The target is a bacterial protein containing an FHA (forkhead-associated) domain, and the sequence shown may be only part of the full protein. The binder is a 73-residue helical miniprotein.

Target sequence: MRALLLSLLIRQHMALQEKFNAKYPHAWLVWEAGAWNVPEEQNVAATRLPMMDLRDCLPAGDALCFELMGVADRGPLKLGRASHNTFVVNDATVSREQFALHPTPDGGWKVERLAQSRPVTVNGEALEAEQPRLLRTGDELKVGDVRLTFHDAPSFHARIGRIAAQVLAQAAAPPPPQR

Starting binder: GKEELYREVERLVRRVERGDESLIEKAASLAKEALRRYPGDAEYQFEVQNLKLELKSYLVMMGQIERFYRLFQ

Predicted complex (target, then binder):
């Protein structure tokens, strides 16, 4: 299970074209660009994800995409601020152990807010602790100031492909003249 | 050669992604060597830059982006 920068995936799509979909046949959870709240316990100077050569196609900045690969007998994927989670969301507004993602037999995913963790909403609706909820493509999870978007594989392929096409179109255009 | 160097960088990055953080400096060093050694091969440069960005992705997740910039200055 990997976390991959959105900008990396766009580069790969530009090179692989139609083969991108076969490389990534699984679901994703995208940590959307936005404010980053430095965790106090780390006392590390906050560094925003740097803008790559994709700046006009990613105006809010880069994002971090978590691969959701459901493997039998692995148990749930854990997400939180702490480094021992499957996916680390290193933001002060996120609990150290925030929620779990459970693969379903049909290849889907359920989200479960962990006991004692901060509130989570799914499309603005509060998620009760320890009550798993089936995710549908496009669902937005919000924890504190962090926004996460769930994608099934086709939805993610469409998202990356659209941005890749925009990058290619912008690379063919001259820079705007200075006024 | 160039293929063997790429495969070694890839192996190191995969091990880092699985949590072997003792290999981060070696992975970065070898990626830099690959980029330095074959500067005129655009396809090779592109593929090694992808591995470098995979390492960056891991370091961003771990809250260590400054370490990435130090390693690739």
């Amino acid at each position: 299970m990997r976390a991959l920068l959105l900008s990396l995936l766009i580069r790969q799509h530009m090179a692989l074209q139609e083969k991108f979909n076969a490389k990534y046949p699984h679901a994703w959870l995208v940590w959307e660009a936005g404010a980053w709240n430095v965790p106090e316990e780390q006392n590390v100077a906050a560094t925003r994800l740097p803008m790559m050569d994709l700046r006009d196609c990613l105006p809010a900045g880069d994002a971090l995409c978590f691969e959701l690969m459901g493997v039998a007998d692995r148990g749930p994927l854990k997400l939180g601020r702490a480094s021992h989670n499957t996916f680390v969301v290193n933001d002060a507004t996120v609990s150290r152990e925030q929620f779990a993602l459970h693969p379903t037999p049909d290849g889907g995913w359920k989200v479960e807010r962990l006991a004692q963790s901060r509130p989570v909403t799914v499309n603005g609706e509060a998620l009760e602790a320890e009550q798993p909820r089936l995710l549908r493509t496009g669902d937005e999870l919000k924890v504190g100031d962090v926004r996460l978007t769930f994608h099934d594989a086709p939805s993610f392929h469409a998202r990356i492909g659209r941005i890749a096409a925009q990058v290619l179109a912008q690379a063919a255009a001259p820079p705007p003249p200075q006024r | 050669g160039k293929e063997e160097l790429y495969r070694e960088v890839e192996r190191l990055v995969r091990r880092v992604e699985r949590g072997d953080e003792s290999l981060i400096e070696k992975a970065a060093s070898l990626a830099k060597e690959a980029l330095r050694r074959y500067p005129g091969d655009a396809e090779y440069q592109f593929e090694v830059q992808n591995l470098k960005l995979e390492l960056k992705s891991y370091l961003v997740m771990m809250g260590q982006i400054e370490r990435f910039y130090r390693l690739f200055q």

The site centres on the target's N-terminus, where a strand carrying Arg2, Ala3, Leu4 and Leu5 leads into a helix carrying Leu8, Arg11 and Ala15. Leu64 and Val88 on other strands, and several loops, complete a greasy surface flanked by positive charge. The starting binder meets it mainly with its third helix.

All structures and binding outcomes here come from computation, with nothing measured. Each variant is built on the running best and compared with it, and swaps always refer to binder residues.

Problem: Would the F46M, E54L variant hurt the binder's predicted grip on the target?

Solution: Yes, it would be expected to weaken binding greatly. In the starting design, the binder's Phe46 rests against the target's Arg11 and Ala15, while Glu54 forms a salt bridge with Arg2 and touches Leu4. Methionine lacks the flat ring, and leucine cannot pair with a charge. The variant has no reliable placement on the target, and either swap could be responsible.

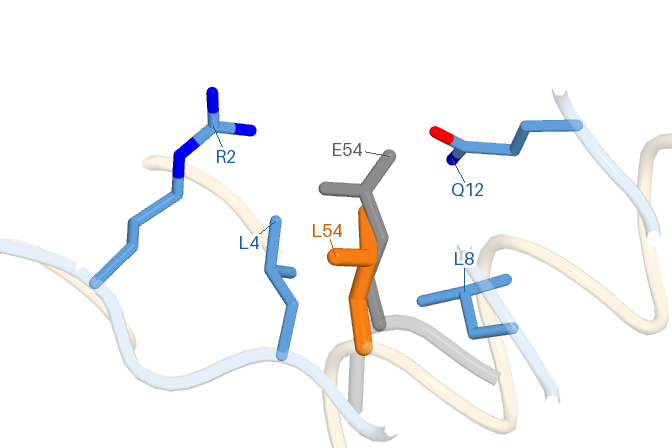
E54L near the target's Arg2, Leu4, Leu8 and Gln12, with the old side chain gray, the new one orange and target residues blue. In every panel, a dashed line is a polar contact in that particular model; a bond that most other predictions lack is treated as absent in the text.

Problem: Is the pair K56E and M62F likely to be harmful to binding?

Solution: Yes, it is predicted to be very harmful. The binder's Lys56 lies against the target's Leu5, and Met62 against Ser83. Glutamate offers less hydrocarbon to a leucine than lysine does, and phenylalanine is stiffer than methionine. Either might spoil the fit, but the modelled complex is too uncertain to tell.

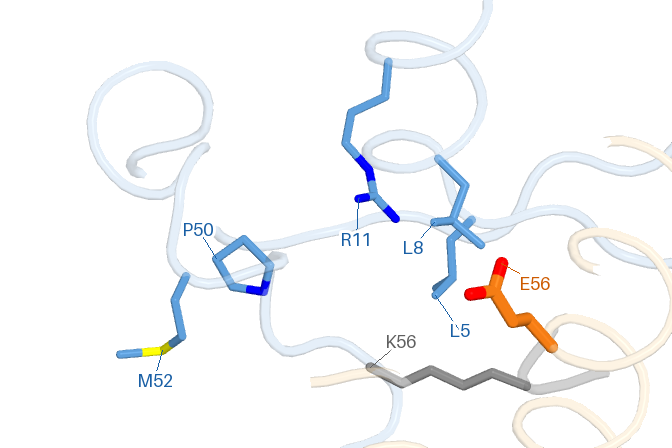
K56E with the target's Leu5, Leu8, Arg11, Pro50 and Met52.

Problem: What do V60L and Y69L do to the binder's computed affinity?

Solution: They lower it sharply. Neither Val60 nor Tyr69 of the binder touches the target consistently at this stage, yet the variant finds no dependable binding position. The contacts do not explain the loss.

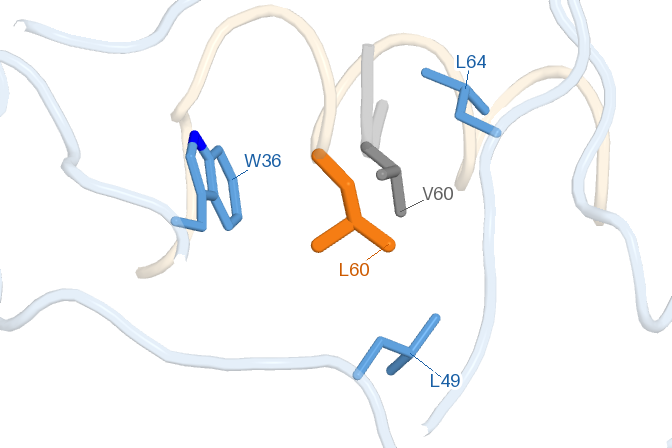
V60L with the target's Trp36, Leu49 and Leu64.

Problem: Which better describes E54P in the predictions: a stronger binder than the running best, or a weaker one?

Solution: A far weaker predicted binder, with no trustworthy arrangement on the target. Proline cannot keep the salt bridge from the binder's Glu54 to the target's Arg2. It also lacks the backbone NH that a helix needs, so it may distort the main binding helix. Lost charge and damaged structure could both contribute.

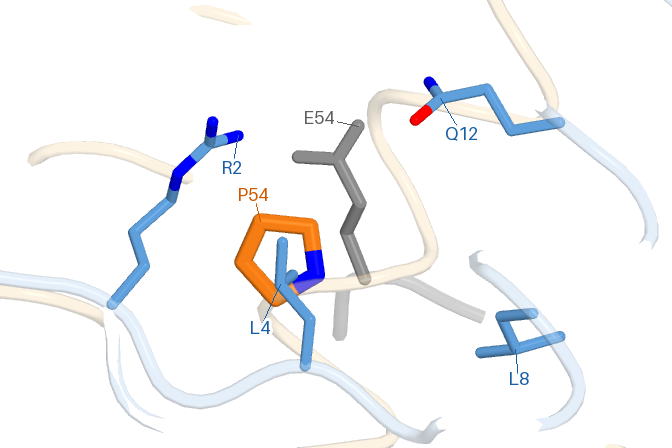
E54P with the target's Arg2, Leu4, Leu8 and Gln12.

Problem: Is I65V something I'd regret ordering, going by predicted binding?

Solution: No, it improves predicted binding. Ile65, in the binder's fourth helix, leans on the target's Thr47. Valine is one carbon smaller and makes no regular contact here, and the binder shifts on the target. Perhaps the smaller side chain lets it seat better, since no new contact at this position explains the gain. I65V enters the running best.

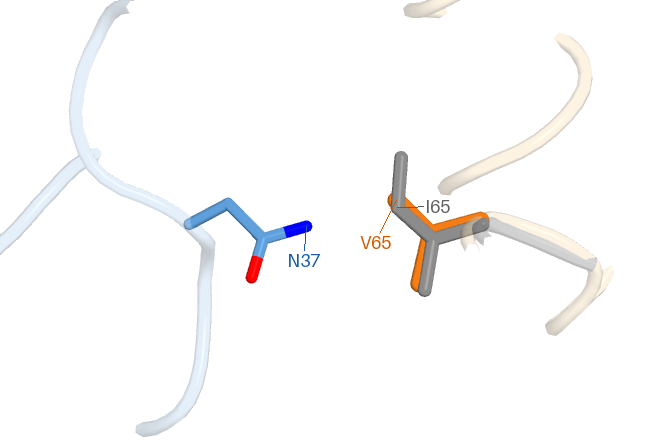
I65V near the target's Asn37, with the earlier binder superimposed on the variant's pose.

Problem: Would the R14D, V60K variant hurt the binder's modelled grip?

Solution: Yes, binding is predicted to weaken. Arg14, in the binder's first helix, sits near the target's like-charged Arg2. Aspartate removes that repulsion but finds no partner. The binder's Val60, which now touches the target's Trp36, becomes a lysine that hydrogen-bonds to the backbone of the target's Asp62 instead. The binder's Met61 also gains contact with the target's Phe66. Giving up the tryptophan contact may outweigh these gains, though the swaps are not separated.

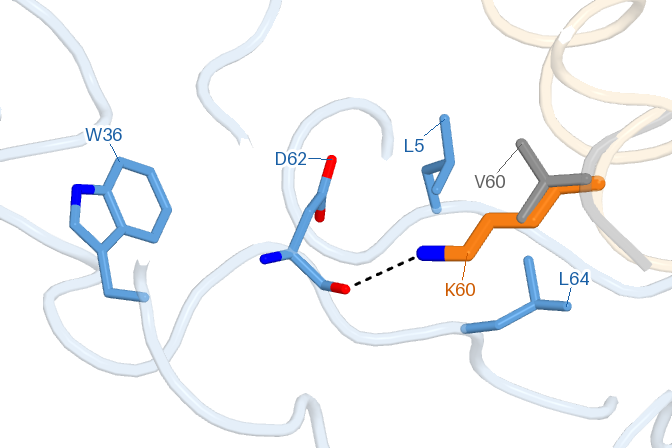
V60K with the target's Leu5, Trp36, Asp62 and Leu64.

Problem: Is the pair E17S and F68L likely to be harmful to binding?

Solution: Yes, the prediction is much worse, and the binder's placement becomes uncertain. Glu17, in its first helix, lies against the target's Arg2, which serine may be too short to reach. The binder's Phe68 has no lasting target contact, but shrinking it could disturb the binder's own packing.

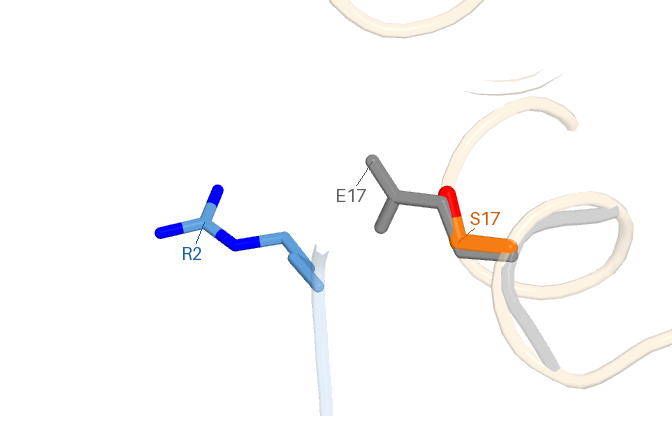
E17S beside the target's Arg2, with the variant superimposed on the earlier design's pose.

Problem: What do E17M and F46Y do to the binder's computed affinity?

Solution: They lower it greatly. The binder's Met17 leaves the target's Arg2 and only grazes Ala3. Its Tyr46 keeps the ring's contacts with the target's Arg11 and Ala15 and adds a hydrogen bond to the Arg11 backbone. The binder moves, taking its Arg14 away from Arg2, and the backbone of its Met62 hydrogen-bonds to the target's Asn90. Extra hydrogen bonds do not ensure a better prediction, and the contacts leave the size of this drop unexplained.

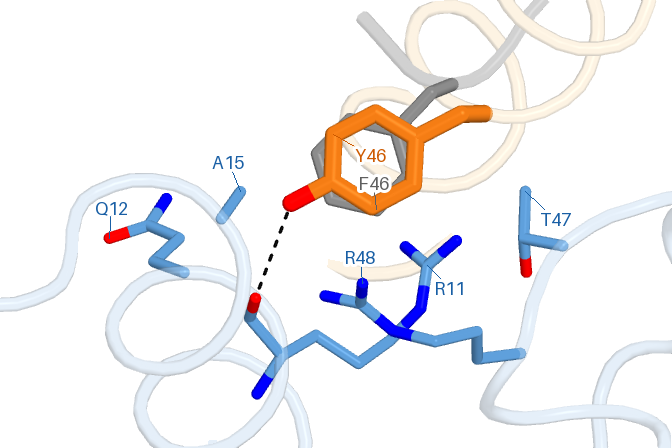
F46Y with the target's Arg11, Gln12, Ala15, Thr47 and Arg48.

Problem: Is the F46Q, V60F variant better described as a stronger predicted binder than the running best, or a weaker one?

Solution: A much weaker one in the model, which cannot settle on a complex. Glutamine takes away the binder's ring over the target's Arg11 and Ala15. Phenylalanine puts a bulky ring where a small valine meets the target's Trp36. Lost packing and crowding are both plausible causes.

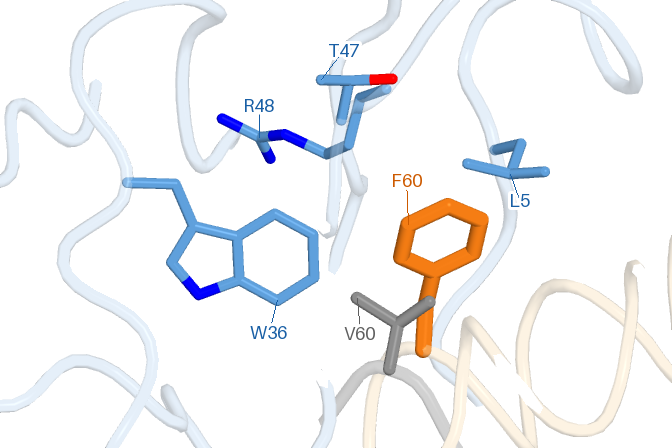
V60F with the target's Leu5, Trp36, Thr47 and Arg48.

Problem: Would I regret ordering Q49R with E54P, binding-wise?

Solution: Probably; predicted binding gets far worse, and no convincing complex emerges. The binder's Gln49 only brushes the target's Arg11, and arginine there would bring like charges together. Proline again removes the salt bridge to the target's Arg2. Since E54P alone already causes a large predicted loss, this says little about Q49R.

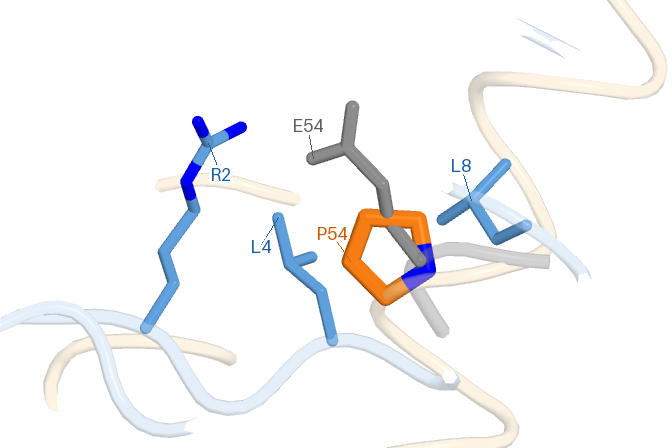
E54P with the target's Arg2, Leu4 and Leu8, the variant superimposed on the earlier design's pose.

Problem: Would the Q49D, E66K variant hurt the binder's predicted grip?

Solution: No, it would be expected to improve it. At binder position 49, a glancing contact with the target's Arg11 becomes a salt bridge. Position 66 has no regular target contact before or after. The binder shifts, its Met61 reaching the target's Phe66 and its Met62 backbone hydrogen-bonding to the target's Asn90. The new charge pair is the likeliest explanation, although the swaps arrive together. Both join the running best.

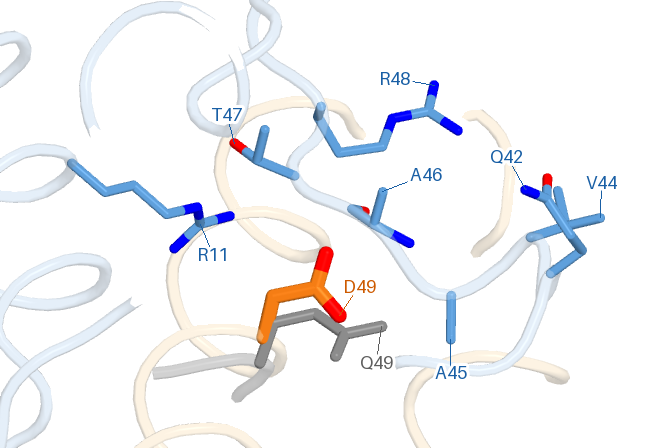
Q49D with the target's Arg11, Gln42 and the loop from Val44 to Arg48.

Problem: Is the pair S57N and M61W likely to be harmful to binding?

Solution: Yes, it is predicted to be severely harmful. The binder's Ser57 tucks against the target's Leu4 and hydrogen-bonds to the Leu5 backbone. Its Met61 fits among the target's Ala3, Leu64, Phe66 and Val88. Both replacements are larger and may overfill close-fitting spots, which would account for the lack of a credible docked position.

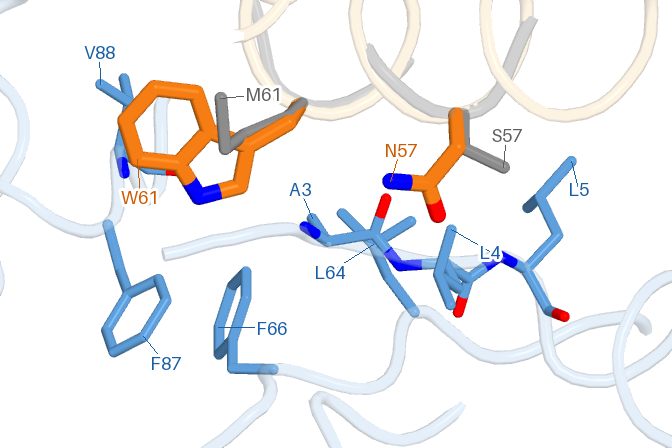
S57N and M61W with the target's Ala3, Leu4, Leu5, Leu64, Phe66 and Val88, the variant superimposed on the earlier design's pose.

Problem: What does E54W do to the binder's computed affinity?

Solution: It lowers it drastically, leaving the binding position unresolved. Tryptophan replaces the binder's acid facing the target's Arg2 with a large neutral ring. Leucine, proline and tryptophan differ greatly in shape, yet every variant carrying one here fares badly, suggesting that the shared loss of the salt bridge matters.

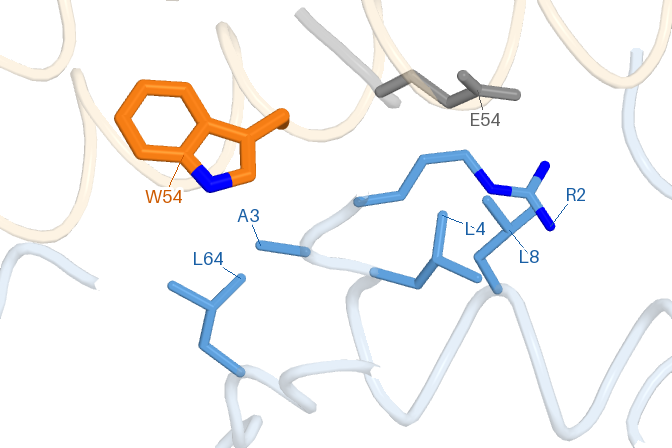
E54W with the target's Arg2, Ala3, Leu4, Leu8 and Leu64.

Problem: Which better describes the E17K, Q73L variant: a stronger predicted binder than the running best, or a weaker one?

Solution: A far weaker predicted binder, with no well-defined complex. Lysine at binder position 17 would set a positive charge beside the target's Arg2. The binder's last residue, Gln73, only skims the target's Asn43, so leucine has little contact to lose. Repulsion is the more natural suspect, but it is not isolated.

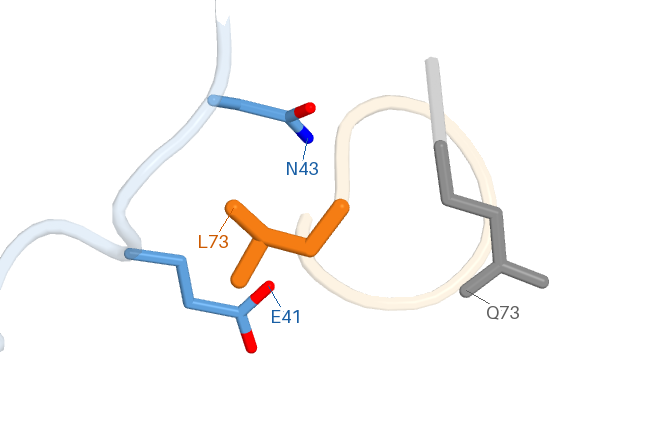
Q73L with the target's Glu41 and Asn43, the variant superimposed on the earlier design's pose.

Problem: Is L53I with E54Q something I'd regret ordering, going by predicted binding?

Solution: Probably; predicted binding falls steeply, and the binder's placement is unreliable. Its Leu53 nestles against the target's Leu8 and Arg11, and isoleucine, which branches nearer the backbone, may fit less well. Glutamine keeps the size of Glu54 but not the charge that pairs with the target's Arg2. Even these conservative swaps are poorly tolerated together.

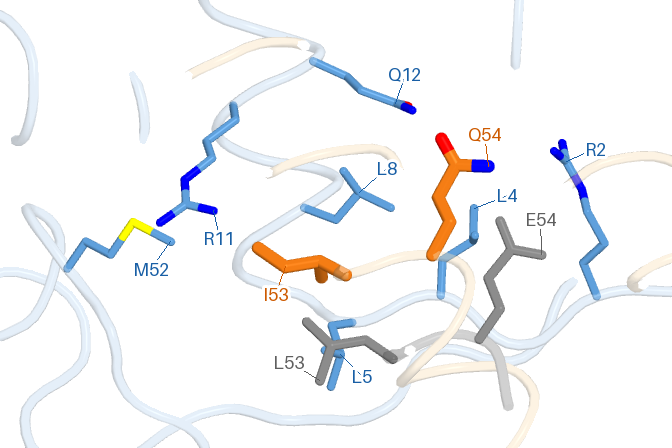
L53I and E54Q with the target's Arg2, Leu4, Leu5, Leu8, Arg11 and Gln12.

Problem: Would D49K hurt the binder's modelled grip?

Solution: Yes, it is predicted to weaken binding. The binder's salt bridge to the target's Arg11 gives way to a faint contact between two positive residues. The binder shifts, and its Glu54 picks up the target's Leu8, without making up the loss. This single swap supports a preference for negative over positive charge at position 49.

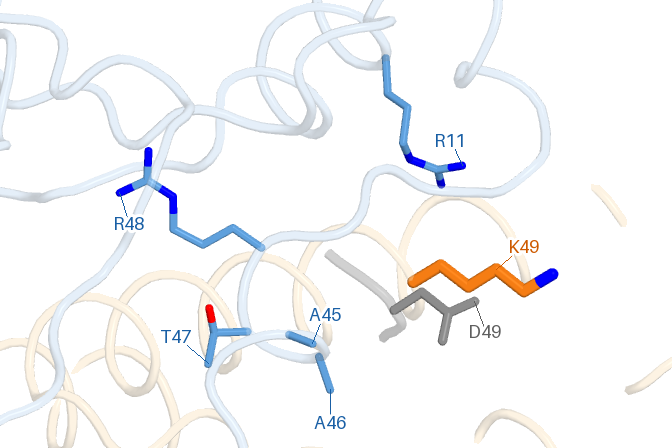
D49K with the target's Arg11, Ala45, Ala46, Thr47 and Arg48.

Problem: Is the pair E10K and E17Q likely to be harmful to binding?

Solution: No, it is predicted to be beneficial. Binder position 10 has no consistent target contact with either residue. Gln17 lies against the target's Arg2 as glutamate did, suggesting that this contact needs no negative charge. The binder shifts, and its Leu53 also reaches the target's Met51. That added packing may help, but neither swap can be credited alone. Both go into the running best.

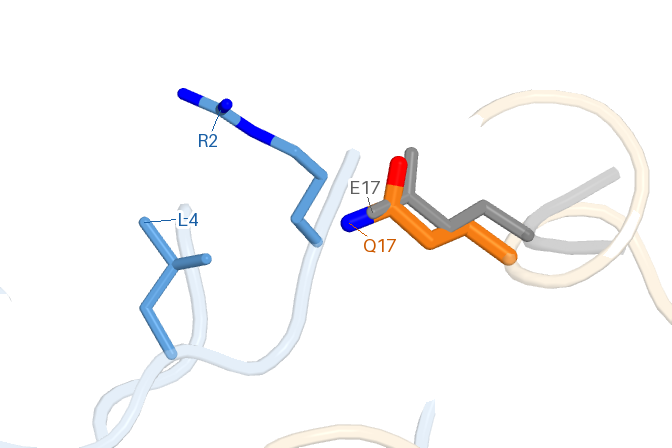
E17Q with the target's Arg2 and Leu4.

Problem: What do F46Y and V60Y do to the binder's computed affinity?

Solution: They lower it. The binder's Tyr46 still covers the target's Arg11 and Ala15, but lacks the hydrogen bond that the Phe46 backbone now makes to Arg11. Its Tyr60 keeps valine's contacts with the target's Leu5, Trp36 and Arg48, adding Leu64 and a hydrogen bond to Arg48. The lost bond or the added bulk may be the cost, but the contacts do not settle it.

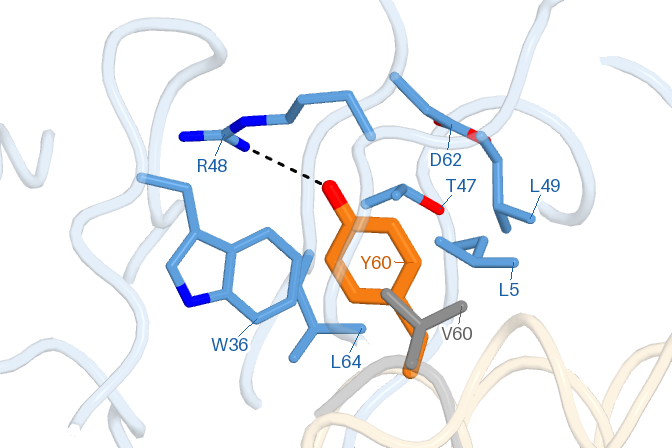
V60Y with the target's Leu5, Trp36, Arg48, Asp62 and Leu64.

The overall best design carries E10K, E17Q, Q49D, I65V and E66K. It is predicted to bind far better than the starting design, and its interface is modelled with confidence.

Final binder: GKEELYREVKRLVRRVQRGDESLIEKAASLAKEALRRYPGDAEYQFEVDNLKLELKSYLVMMGQVKRFYRLFQ

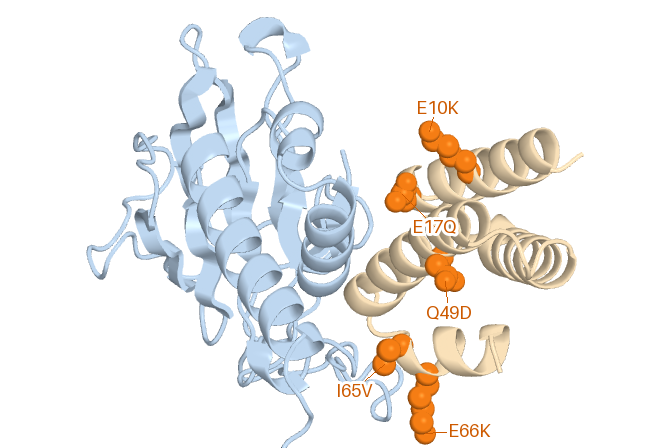
The whole final complex, with the target pale blue, the binder pale orange and side chains that differ from the start as orange spheres.

For this target, the predictions favor a binder helix with an acid for each of two target arginines: Glu54 for Arg2 and Asp49 for Arg11. These positions have the most direct support, because single swaps at each worsen predicted binding. The binder's Asn50 also hydrogen-bonds to Arg11, and its Gln17 lies against Arg2.

Around these, the predictions favor closely fitted, mostly nonpolar side chains. The binder's Phe46 covers the target's Arg11 and Ala15, and its Leu53 meets Leu8, Arg11 and Met51. Its Lys56 and small Ser57 lie against the target's Leu5, with the serine also bonding to that residue's backbone. The binder's Val60 fits against Leu5, Trp36 and Arg48, its flexible Met61 against Leu64 and Val88, and its Met62 against Val88, with a backbone hydrogen bond to Asn90. At binder position 65, valine is favored over isoleucine and ends up touching the target's Ala46 and Thr47.

The predictions argue against proline in the binding helix, losing the acid at binder position 54, and positive charge at 49 or probably 17. They also discourage replacing Phe46 or enlarging positions 57, 60 and 61, though that advice rests on paired swaps and is less certain.